The target is the ferrous iron transporter FeoA-like domain-containing protein.

Target sequence: MEQSILSELAVKGDCKVLKIAGDRAIKKRLLEMGFVKGTEIYVEKVAPLGDPMELVLKGYHLSLRRDEAKHVFIEKL

Starting antibody Fv, with heavy chain (HC) and light chain (LC) each numbered sequentially: VH: QVQLVESGPGRVKPSQTLSLTCTVSGDSISKSLIDWNWIRQPAGKELEWIGRIFSDGSTNYNPSLKSRVTISVDRSKNEFSLTLNSVTAADTAVYFCGRYSIRRLLQYWGQGTLVTVSS VL: AIQMTQSPSTLSASVGDRVTITCRASQDISDYLAWYQQKPGKAPKLLIYDASKLQSGVPTRFSGSGSGTEFTLTISSLQPDDFASYYCQQRKGELTFGRGTKVEIK

A model of the two together, with the target as the first chain:
Amino acid sequence: MEQSILSELAVKGDCKVLKIAGDRAIKKRLLEMGFVKGTEIYVEKVAPLGDPMELVLKGYHLSLRRDEAKHVFIEKL
Amino acid sequence: QVQLVESGPGRVKPSQTLSLTCTVSGDSISKSLIDWNWIRQPAGKELEWIGRIFSDGSTNYNPSLKSRVTISVDRSKNEFSLTLNSVTAADTAVYFCGRYSIRRLLQYWGQGTLVTVSS
Amino acid sequence: AIQMTQSPSTLSASVGDRVTITCRASQDISDYLAWYQQKPGKAPKLLIYDASKLQSGVPTRFSGSGSGTEFTLTISSLQPDDFASYYCQQRKGELTFGRGTKVEIK
């Protein structure tokens, strides 16, 4: 299995969260947004300038900037 | 081919608990990025989304029903279930189960089962 | 929760007519809207996804448009098979349905 980061996942890509990196503040924020181990994510689209990414997580759409998404390690599905 | 079939009693007495099961064939209940839904429709009225259960077992419920609703999964039988407590005549409806995915939306529905709440 | 306001509730039309049905969302849902057709005693059938994309096997006389908060389903030339109820449904979060539009023979 290949380990990647969420910020590099292509539009229409599927993944599962492996772990969150970064300092305590970044980890807390991402966990509060729902990025926990085992969570399935779909990249629906990206904004016209290429950032932020629009993701589907637990049935809801949310926006995440690539500089935040680089802290989310994933397994591509 | 994916098929969904609702089962359960066709009649429930007021104040009792309505319980339904959806049996899934042609797909795994545990499949990634799929969620499993209950929808109901009173005779001649609009569709009402009841709630859903995700592959990891977490759930979302319609806020108007949340206090009375539980949705659960039995992975060994490839089924998911609806429990609705304290029913009244207002809960009389056709109940559908549905498979939702980002790529296909609610393309797969059961045929529906009528549940009547009466003494 | 996101509320969907669908109009009209009932529409009378003749074969060959152009039919237009509207849905408004209580907040911006981008293009995350689907349209379903339902005949009596049957489960709904998906017609349009992502506001404007035609589901496989659905006749081209069906089309959808809109984004944000206002969406339209159009049947360009109504056929006998099209007398049914139509529902919009948002998928930005919870799967909220519109109240439906019944298309009846005039």
């Amino acid at each position: 299995m290949e380990q990647s980061i969420l910020s590099e996942l292509a539009v229409k890509g599927d993944c599962k969260v492996l772990k969150i990196a970064g300092d305590r503040a970044i980890k807390k924020r991402l966990l509060e947004m729902g990025f926990v181990k085992g969570t399935e994510i779909y990249v629906e689209k990206v904004a016209p300038l290429g950032d932020p990414m629009e993701l589907v997580l637990k049935g809801y759409h949310l926006s995440l900037r690539r500089d935040e998404a680089k802290h989310v390690f994933i397994e591509k599905l | 081919q994916v098929q969904l079939v609702e089962s359960g009693p066709g009649r429930v007495k007021p104040s009792q608990t309505l319980s339904l099961t959806c049996t899934v064939s042609g797909d795994s209940i545990s499949k990634s990025l799929i969620d499993w839904n209950w929808i109901r429709q009173p005779a001649g009225k609009e569709l009402e989304w009841i709630g859903r259960i995700f592959s990891d077992g977490s759930t979302n419920y319609n806020p108007s029903l949340k206090s009375r609703v539980t949705i659960s999964v039995d992975r060994s039988k490839n089924e998911f279930s609806l429990t609705l407590n304290s029913v009244t005549a207002a809960d009389t409806a056709v109940y559908f189960c549905g498979r939702y995915s980002i790529r296909r939306l609610l393309q797969y529905w059961g045929q529906g089962t009528l549940v009547t709440v009466s003494s | 929760a996101i509320q969907m306001t669908q109009s009209p509730s009932t529409l009378s039309a003749s074969v060959g007519d152009r039919v237009t049905i509207t849905c408004r969302a209580s907040q911006d849902i981008s293009d995350y809207l689907a349209w379903y057709q339902q005949k009596p005693g049957k489960a709904p059938k998906l017609l349009i996804y992502d506001a404007s994309k035609l589901q496989s096997g659905v006749p081209t006389r069906f089309s959808g448009s809109g984004s944000g908060t206002e969406f339209t389903l159009t049947i360009s030339s109504l056929q006998p098979d099209d007398f049914a109820s139509y529902y919009c449904q948002q998928r930005k979060g919870e799967l909220t349905f519109g109240r439906g539009t019944k298309v009846e023979i005039k």

Every structure and every effect described here comes from computational prediction rather than measurement.

Is predicted binding gained or reduced with HC I102P? Gained, and by a large margin, so this design becomes the incumbent. In CDR-H3, proline rests against the target's Tyr42 and Val56 just as isoleucine does. The new contacts appear in CDR-H1, where HC Leu33 now reaches the target's Ile41 and Tyr42. Proline is compact and restricts the backbone, so it may hold its loop in a shape that lets the neighbouring loop settle closer.

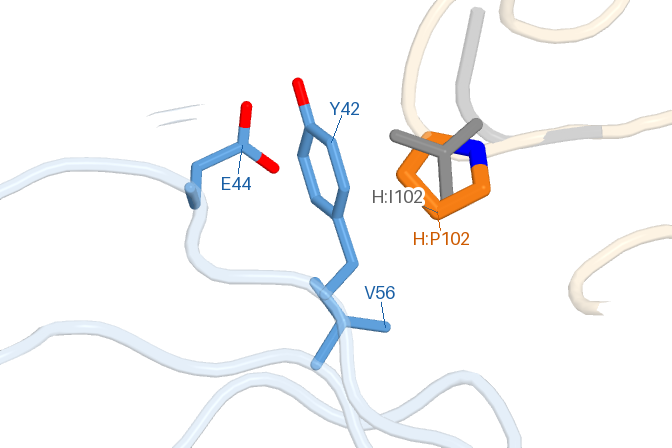
HC I102P beside target Tyr42, Glu44 and Val56, with the old side chain in gray, the new one in orange and target residues in blue. Each close-up shows one of several predicted models, with close polar atoms joined by dashes; the text counts only contacts that most of the models share.

Do HC S58E and N60Q together weaken or strengthen binding to the target? They are predicted to strengthen it, and both are kept. These CDR-H2 positions converge on the target's Lys58. HC Glu58 replaces serine's hydrogen bond with a salt bridge and packing, while HC Gln60, longer than the asparagine that only grazes the target, hydrogen bonds to the lysine's backbone. This fuller grip seems to outweigh the loss of HC Arg52's packing against target Gly59, though neither mutation can be credited alone.

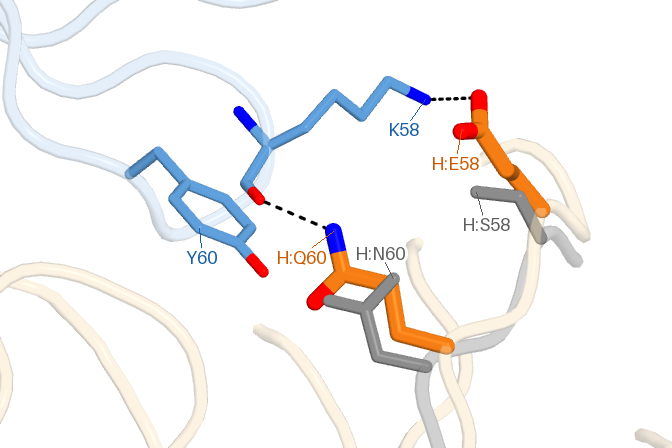
HC S58E and N60Q with target Lys58 and Tyr60.

Does pairing HC L33Y with LC Y32H improve binding? No, it makes modelled binding far worse, and the incumbent stays. HC Tyr33 keeps leucine's contacts with the target's Asp14 and Glu40 but trades Ile41 and Tyr42 for Leu77. In CDR-L1, His32 keeps a hydrogen bond to target Glu54 and adds one to His61, yet gives up tyrosine's packing against Glu44 and Lys45. LC Ser30 also loses its hydrogen bond to that lysine. Both sites shed packing, so either could be responsible.

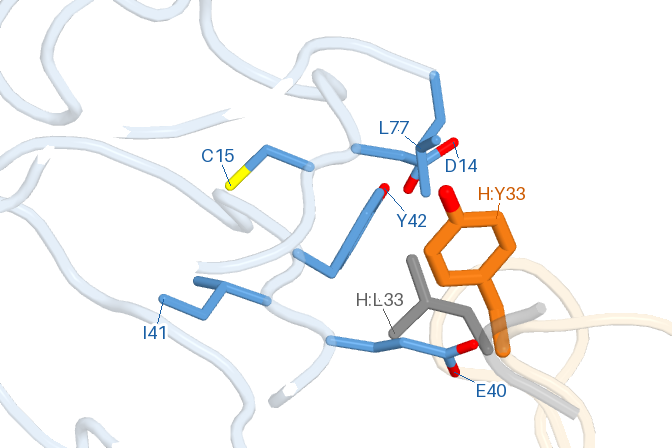
HC L33Y among target Asp14, Glu40, Ile41, Tyr42 and Leu77.

Is binding gained or reduced with HC R52A and LC Y32F? Sharply reduced in the prediction, so neither is kept. In the incumbent, HC Arg52 only brushes the target's Lys58 and Gly59, while LC Tyr32 hydrogen bonds to its Glu54. Phenylalanine lacks the hydroxyl for that bond, and alanine removes a long, charged side chain from CDR-H2. The mutant cannot be placed reliably on the target, however, so there are no new contacts to show which loss matters.

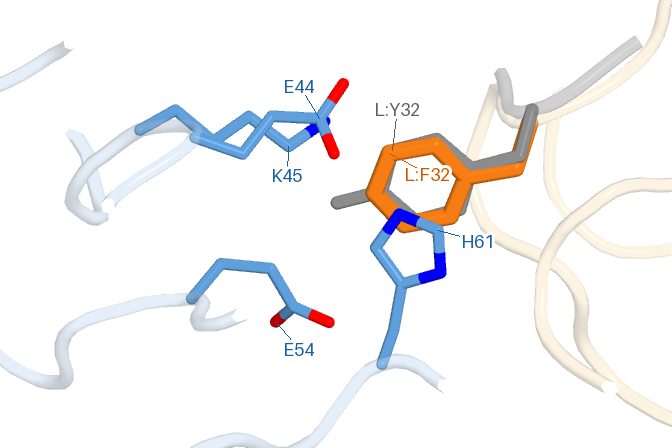
LC Y32F with target Glu44, Lys45, Glu54 and His61.

Does combining HC L105P with LC Y32H and E94L weaken or strengthen binding? It strengthens computed binding, and all three mutations join the incumbent. In CDR-L3, Leu94 lies against the target's Tyr60, which glutamate hardly reaches, and a nonpolar side chain is a natural partner for that ring. LC His32 packs against and hydrogen bonds to target His61, letting go of Glu44, Lys45 and Glu54. HC position 105 has no lasting target contact before or after, so any effect of proline is probably through the shape of CDR-H3.

The gain comes even though HC Leu33, HC Phe54 and LC Ser30 lose contact with target Tyr42, Gly59 and Lys45, respectively. No mutation is isolated here, but LC His32 can evidently belong to an improved design, which casts suspicion on HC L33Y in the earlier pairing.

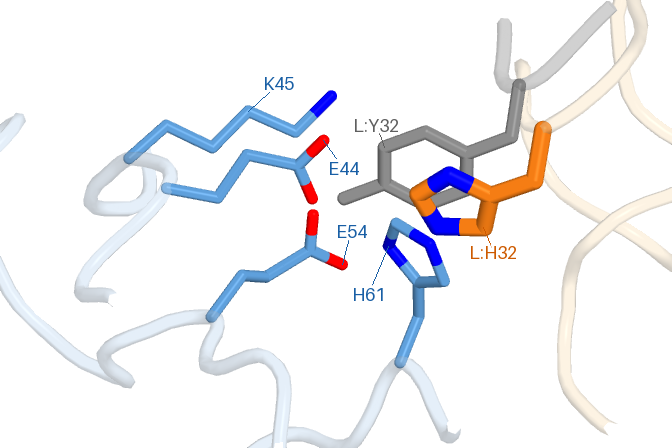
LC Y32H with target Glu44, Lys45, Glu54 and His61.

Does LC G93R improve binding to the target? No, predicted binding gets worse, and glycine stays. This CDR-L3 glycine only skims the target's Gly59 and Tyr60, whereas arginine packs against Tyr60. LC Arg91 also gains a salt bridge to target Glu44, and LC Lys92 gains packing against target His61. These added contacts do not explain the decline. One possibility is that the loop prefers a backbone shape that glycine adopts most easily.

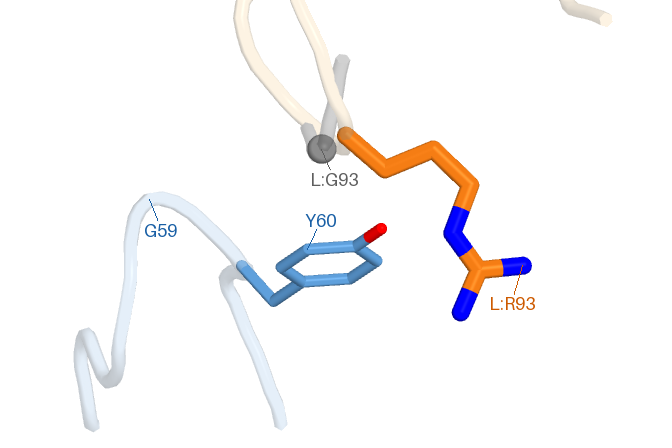
LC G93R beside target Gly59 and Tyr60.

Is binding gained or reduced with HC L33M, HC R103N and LC R91K? It is predicted to be greatly reduced, and the set is dropped. HC Met33 keeps leucine's contacts and adds target Tyr42, while LC Lys91 preserves the backbone hydrogen bond to target His61. The visible loss is in CDR-H3. There Arg103 forms a salt bridge with the target's Asp14, hydrogen bonds to its Lys12 backbone and lies against its Tyr42, whereas asparagine merely grazes Tyr42. That makes HC R103N a suspect, though this round cannot separate the three.

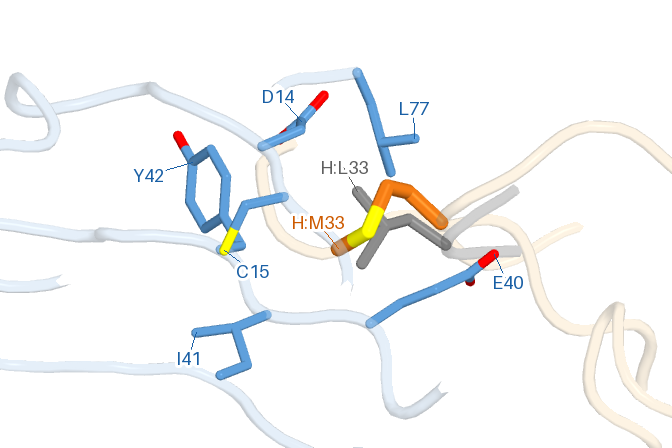
HC L33M among target Asp14, Glu40, Ile41 and Tyr42.

Does HC R103N alone weaken or strengthen binding? It weakens modelled binding, so arginine remains. Asparagine packs against the target's Tyr42 here, but it is short and uncharged, and the links to Asp14 and the Lys12 backbone disappear. A new salt bridge from LC Arg91 to target Glu44 apparently does not make up for them. The drop is smaller than in the previous round, suggesting that HC L33M, LC R91K or their combination adds a cost there.

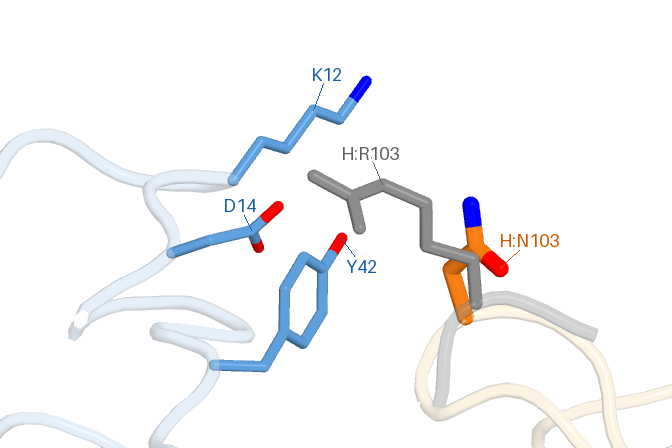
HC R103N with target Lys12, Asp14 and Tyr42.

Does restoring two starting residues, through HC P102I and LC H32Y, improve binding? No, computed binding is far worse, and the incumbent holds. HC Ile102 touches the target's Ile41 as well as Tyr42 and Val56, while HC Leu33 loses its own contact with Ile41. LC Tyr32 hydrogen bonds to target Glu44 and Glu54 instead of His61. The result fits the first round's preference for proline, and Leu33 again packs less widely when isoleucine is present, but tyrosine's share is unknown.

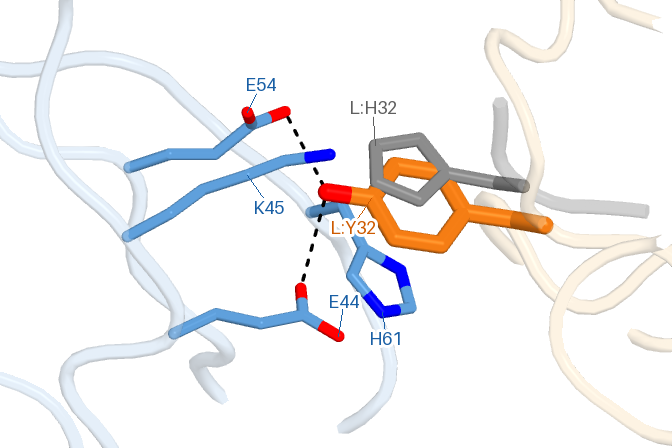
LC H32Y with target Glu44, Lys45, Glu54 and His61.

Is binding gained or reduced with HC R52M and R103V? The prediction is a steep reduction, and both arginines stay. No trustworthy bound arrangement emerges, so only the old contacts can guide us. Valine has neither the charge nor the reach for the bonds that HC Arg103 makes to target Asp14 and Lys12. HC Arg52 has little direct contact, yet both rounds that have replaced it leave the complex uncertain. It might support nearby loops, although each time another mutation comes along.

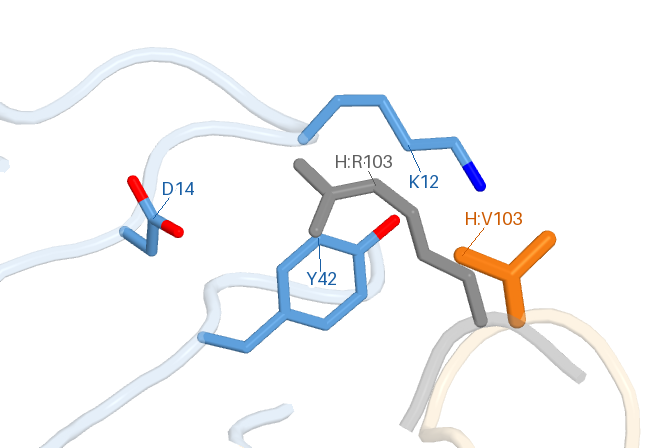
HC R103V with target Lys12, Asp14 and Tyr42.

Does LC G93V weaken or strengthen binding to the target? It is expected to weaken it and is not kept. Valine makes only glancing contact with target Tyr60, and its neighbours suffer: LC Lys92 loses its backbone-to-backbone hydrogen bond with target His61, and LC Leu94 comes away from Tyr60. Arginine and valine alter the contacts differently, yet both fall behind, which supports the idea that glycine's backbone freedom is what suits this position.

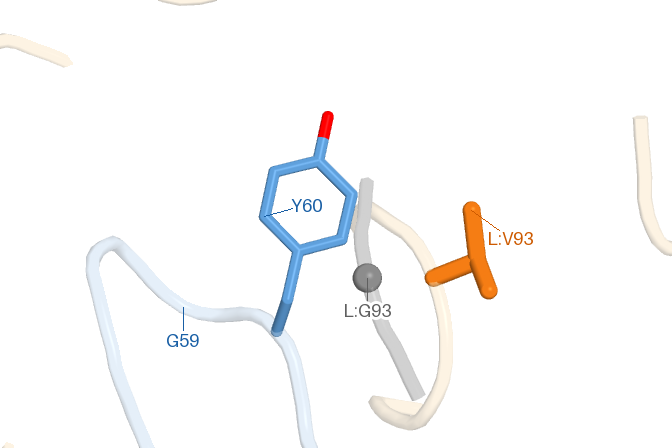
LC G93V beside target Gly59 and Tyr60.

Does LC H32I improve binding? No, it makes predicted binding worse, so histidine stays. Isoleucine still sits against the target's His61, but its hydrocarbon side chain cannot make histidine's hydrogen bond. Since this is a lone mutation with no contact changes elsewhere, the missing bond is a reasonable explanation, though exchanging a flat ring for a branched shape may also count.

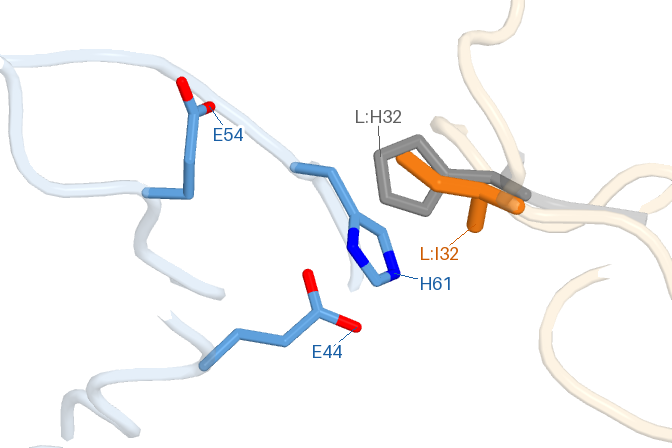
LC H32I with target Glu44, Glu54 and His61.

Is binding gained or reduced with HC R52F, Q60L and Y100R? Modelled binding is much reduced, leaving the incumbent in place. HC Phe52 stays on the fringe of the target, as arginine does. HC Leu60 cannot supply glutamine's hydrogen bond to the target's Lys58 backbone, and LC Leu94 loses its packing against target Tyr60. In CDR-H3, Arg100 replaces a tyrosine that hardly meets the target, and it packs against and hydrogen bonds to target Gly59, while LC Arg91 gains a salt bridge to target Glu44. The losses may outweigh these gains, but the blame cannot be divided.

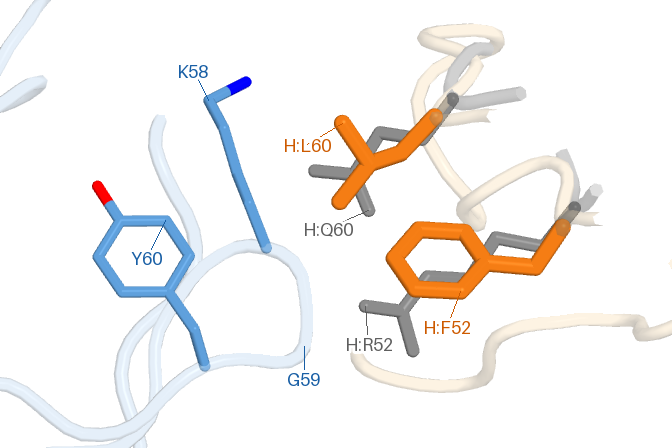
HC R52F and Q60L with target Lys58, Gly59 and Tyr60.

Do HC P102V and LC D31T weaken or strengthen binding? They weaken it in the prediction, and neither is carried forward. Valine covers the same target residues as proline, Tyr42 and Val56, but lacks the ring that constrains the backbone. In CDR-L1, neutral threonine gives up aspartate's salt bridge to target Lys45 and scarcely reaches it. The cost could come from a looser loop, the lost charge pair or both.

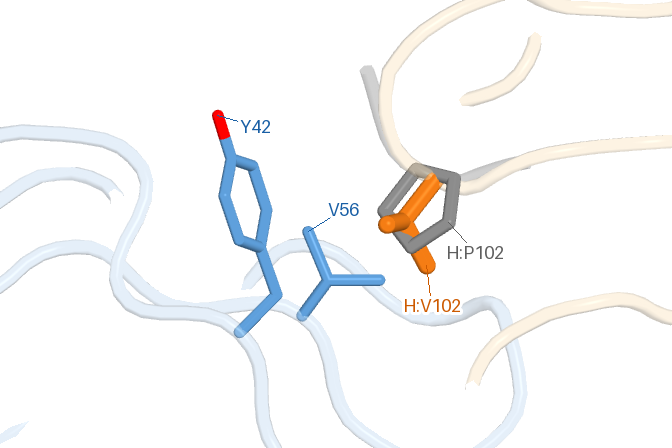
HC P102V against target Tyr42 and Val56.

Does the combination of HC D56L, HC E58R and LC G93Q improve binding? No, computed binding is much worse, and all three are discarded. HC Asp56 and Glu58 each form a salt bridge with the target's Lys58. Leucine abandons that pairing and only grazes target Gly38, while arginine puts a positive charge beside the positive lysine. LC Gln93 packs against target Tyr60, HC Leu33 regains target Tyr42, and HC Arg52 and Phe54 engage target Gly59, without rescuing the design. The charge mismatch is a likely cause, though replacing LC Gly93 has been costly by itself.

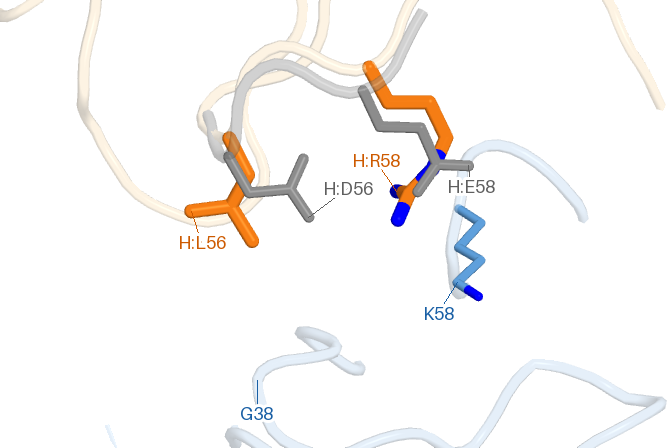
HC E58R and D56L with target Gly38 and Lys58.

Is binding gained or reduced with LC R91S? Reduced, according to the prediction, so arginine stays. This CDR-L3 position hydrogen bonds to target His61 through its backbone, which serine does too, and HC Leu33 even regains packing against target Tyr42. The contacts leave the decline unexplained. Arginine pairs with target Glu44 in several other designs, so its length and charge may help near that acidic residue.

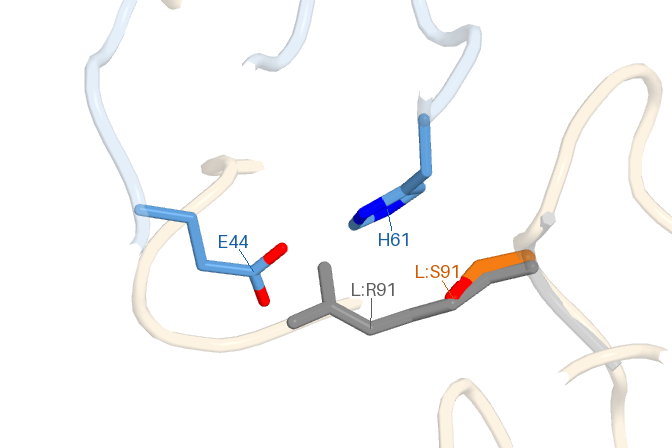
LC R91S with target Glu44 and His61.

The best design overall is the incumbent from the fifth round, which is predicted to bind far better than the start and has a confidently modelled interface. It carries HC S58E, N60Q, I102P and L105P, together with LC Y32H and E94L.

Final design: VH: QVQLVESGPGRVKPSQTLSLTCTVSGDSISKSLIDWNWIRQPAGKELEWIGRIFSDGETQYNPSLKSRVTISVDRSKNEFSLTLNSVTAADTAVYFCGRYSPRRPLQYWGQGTLVTVSS VL: AIQMTQSPSTLSASVGDRVTITCRASQDISDHLAWYQQKPGKAPKLLIYDASKLQSGVPTRFSGSGSGTEFTLTISSLQPDDFASYYCQQRKGLLTFGRGTKVEIK

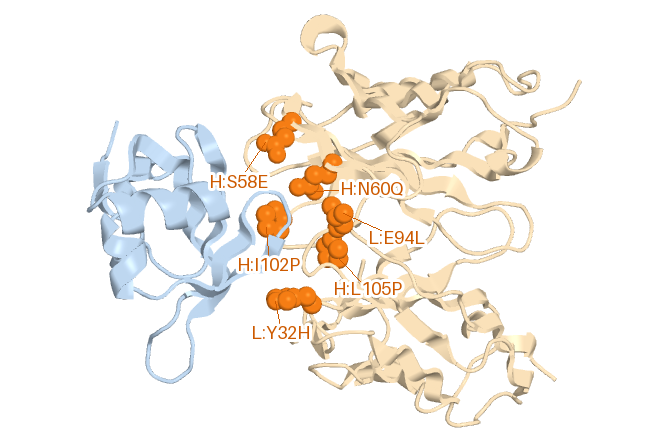
The whole final complex, with the target in pale blue, the binder in pale orange and the side chains that differ from the start as orange spheres.

What does this target want from a binder? Against its Tyr42 and Val56, the predictions favor proline at HC 102, the only gain traced to a single mutation. Nearby they favor leucine at HC 33 over the target's Asp14, Glu40 and Ile41, and a long, positive arginine at HC 103 to reach its Asp14 and Lys12 backbone. Around target Lys58, they favor acids at HC 56 and 58, with glutamine at HC 60 to bond to the backbone. HC Ser32 and Ser55 hydrogen bond to target Glu40, and HC Phe54 rests against target Lys58, but no round tests alternatives to them.

On the light chain, the predictions favor histidine at LC 32 for target His61, glycine at LC 93, and arginine at LC 91, with the backbone of LC 91 and 92 also bonding to His61. Aspartate at LC 31 opposite target Lys45 and leucine at LC 94 against target Tyr60 are supported only by combined mutations.

The predictions argue against a positive charge beside target Lys58, a shorter neutral residue at HC 103, a purely aliphatic one at LC 32, added bulk at LC 93 and, more tentatively, replacing HC Arg52. Several designs gain contacts and still fall behind, so the favored binder is one that keeps its charges matched and, it seems, its loops in shape.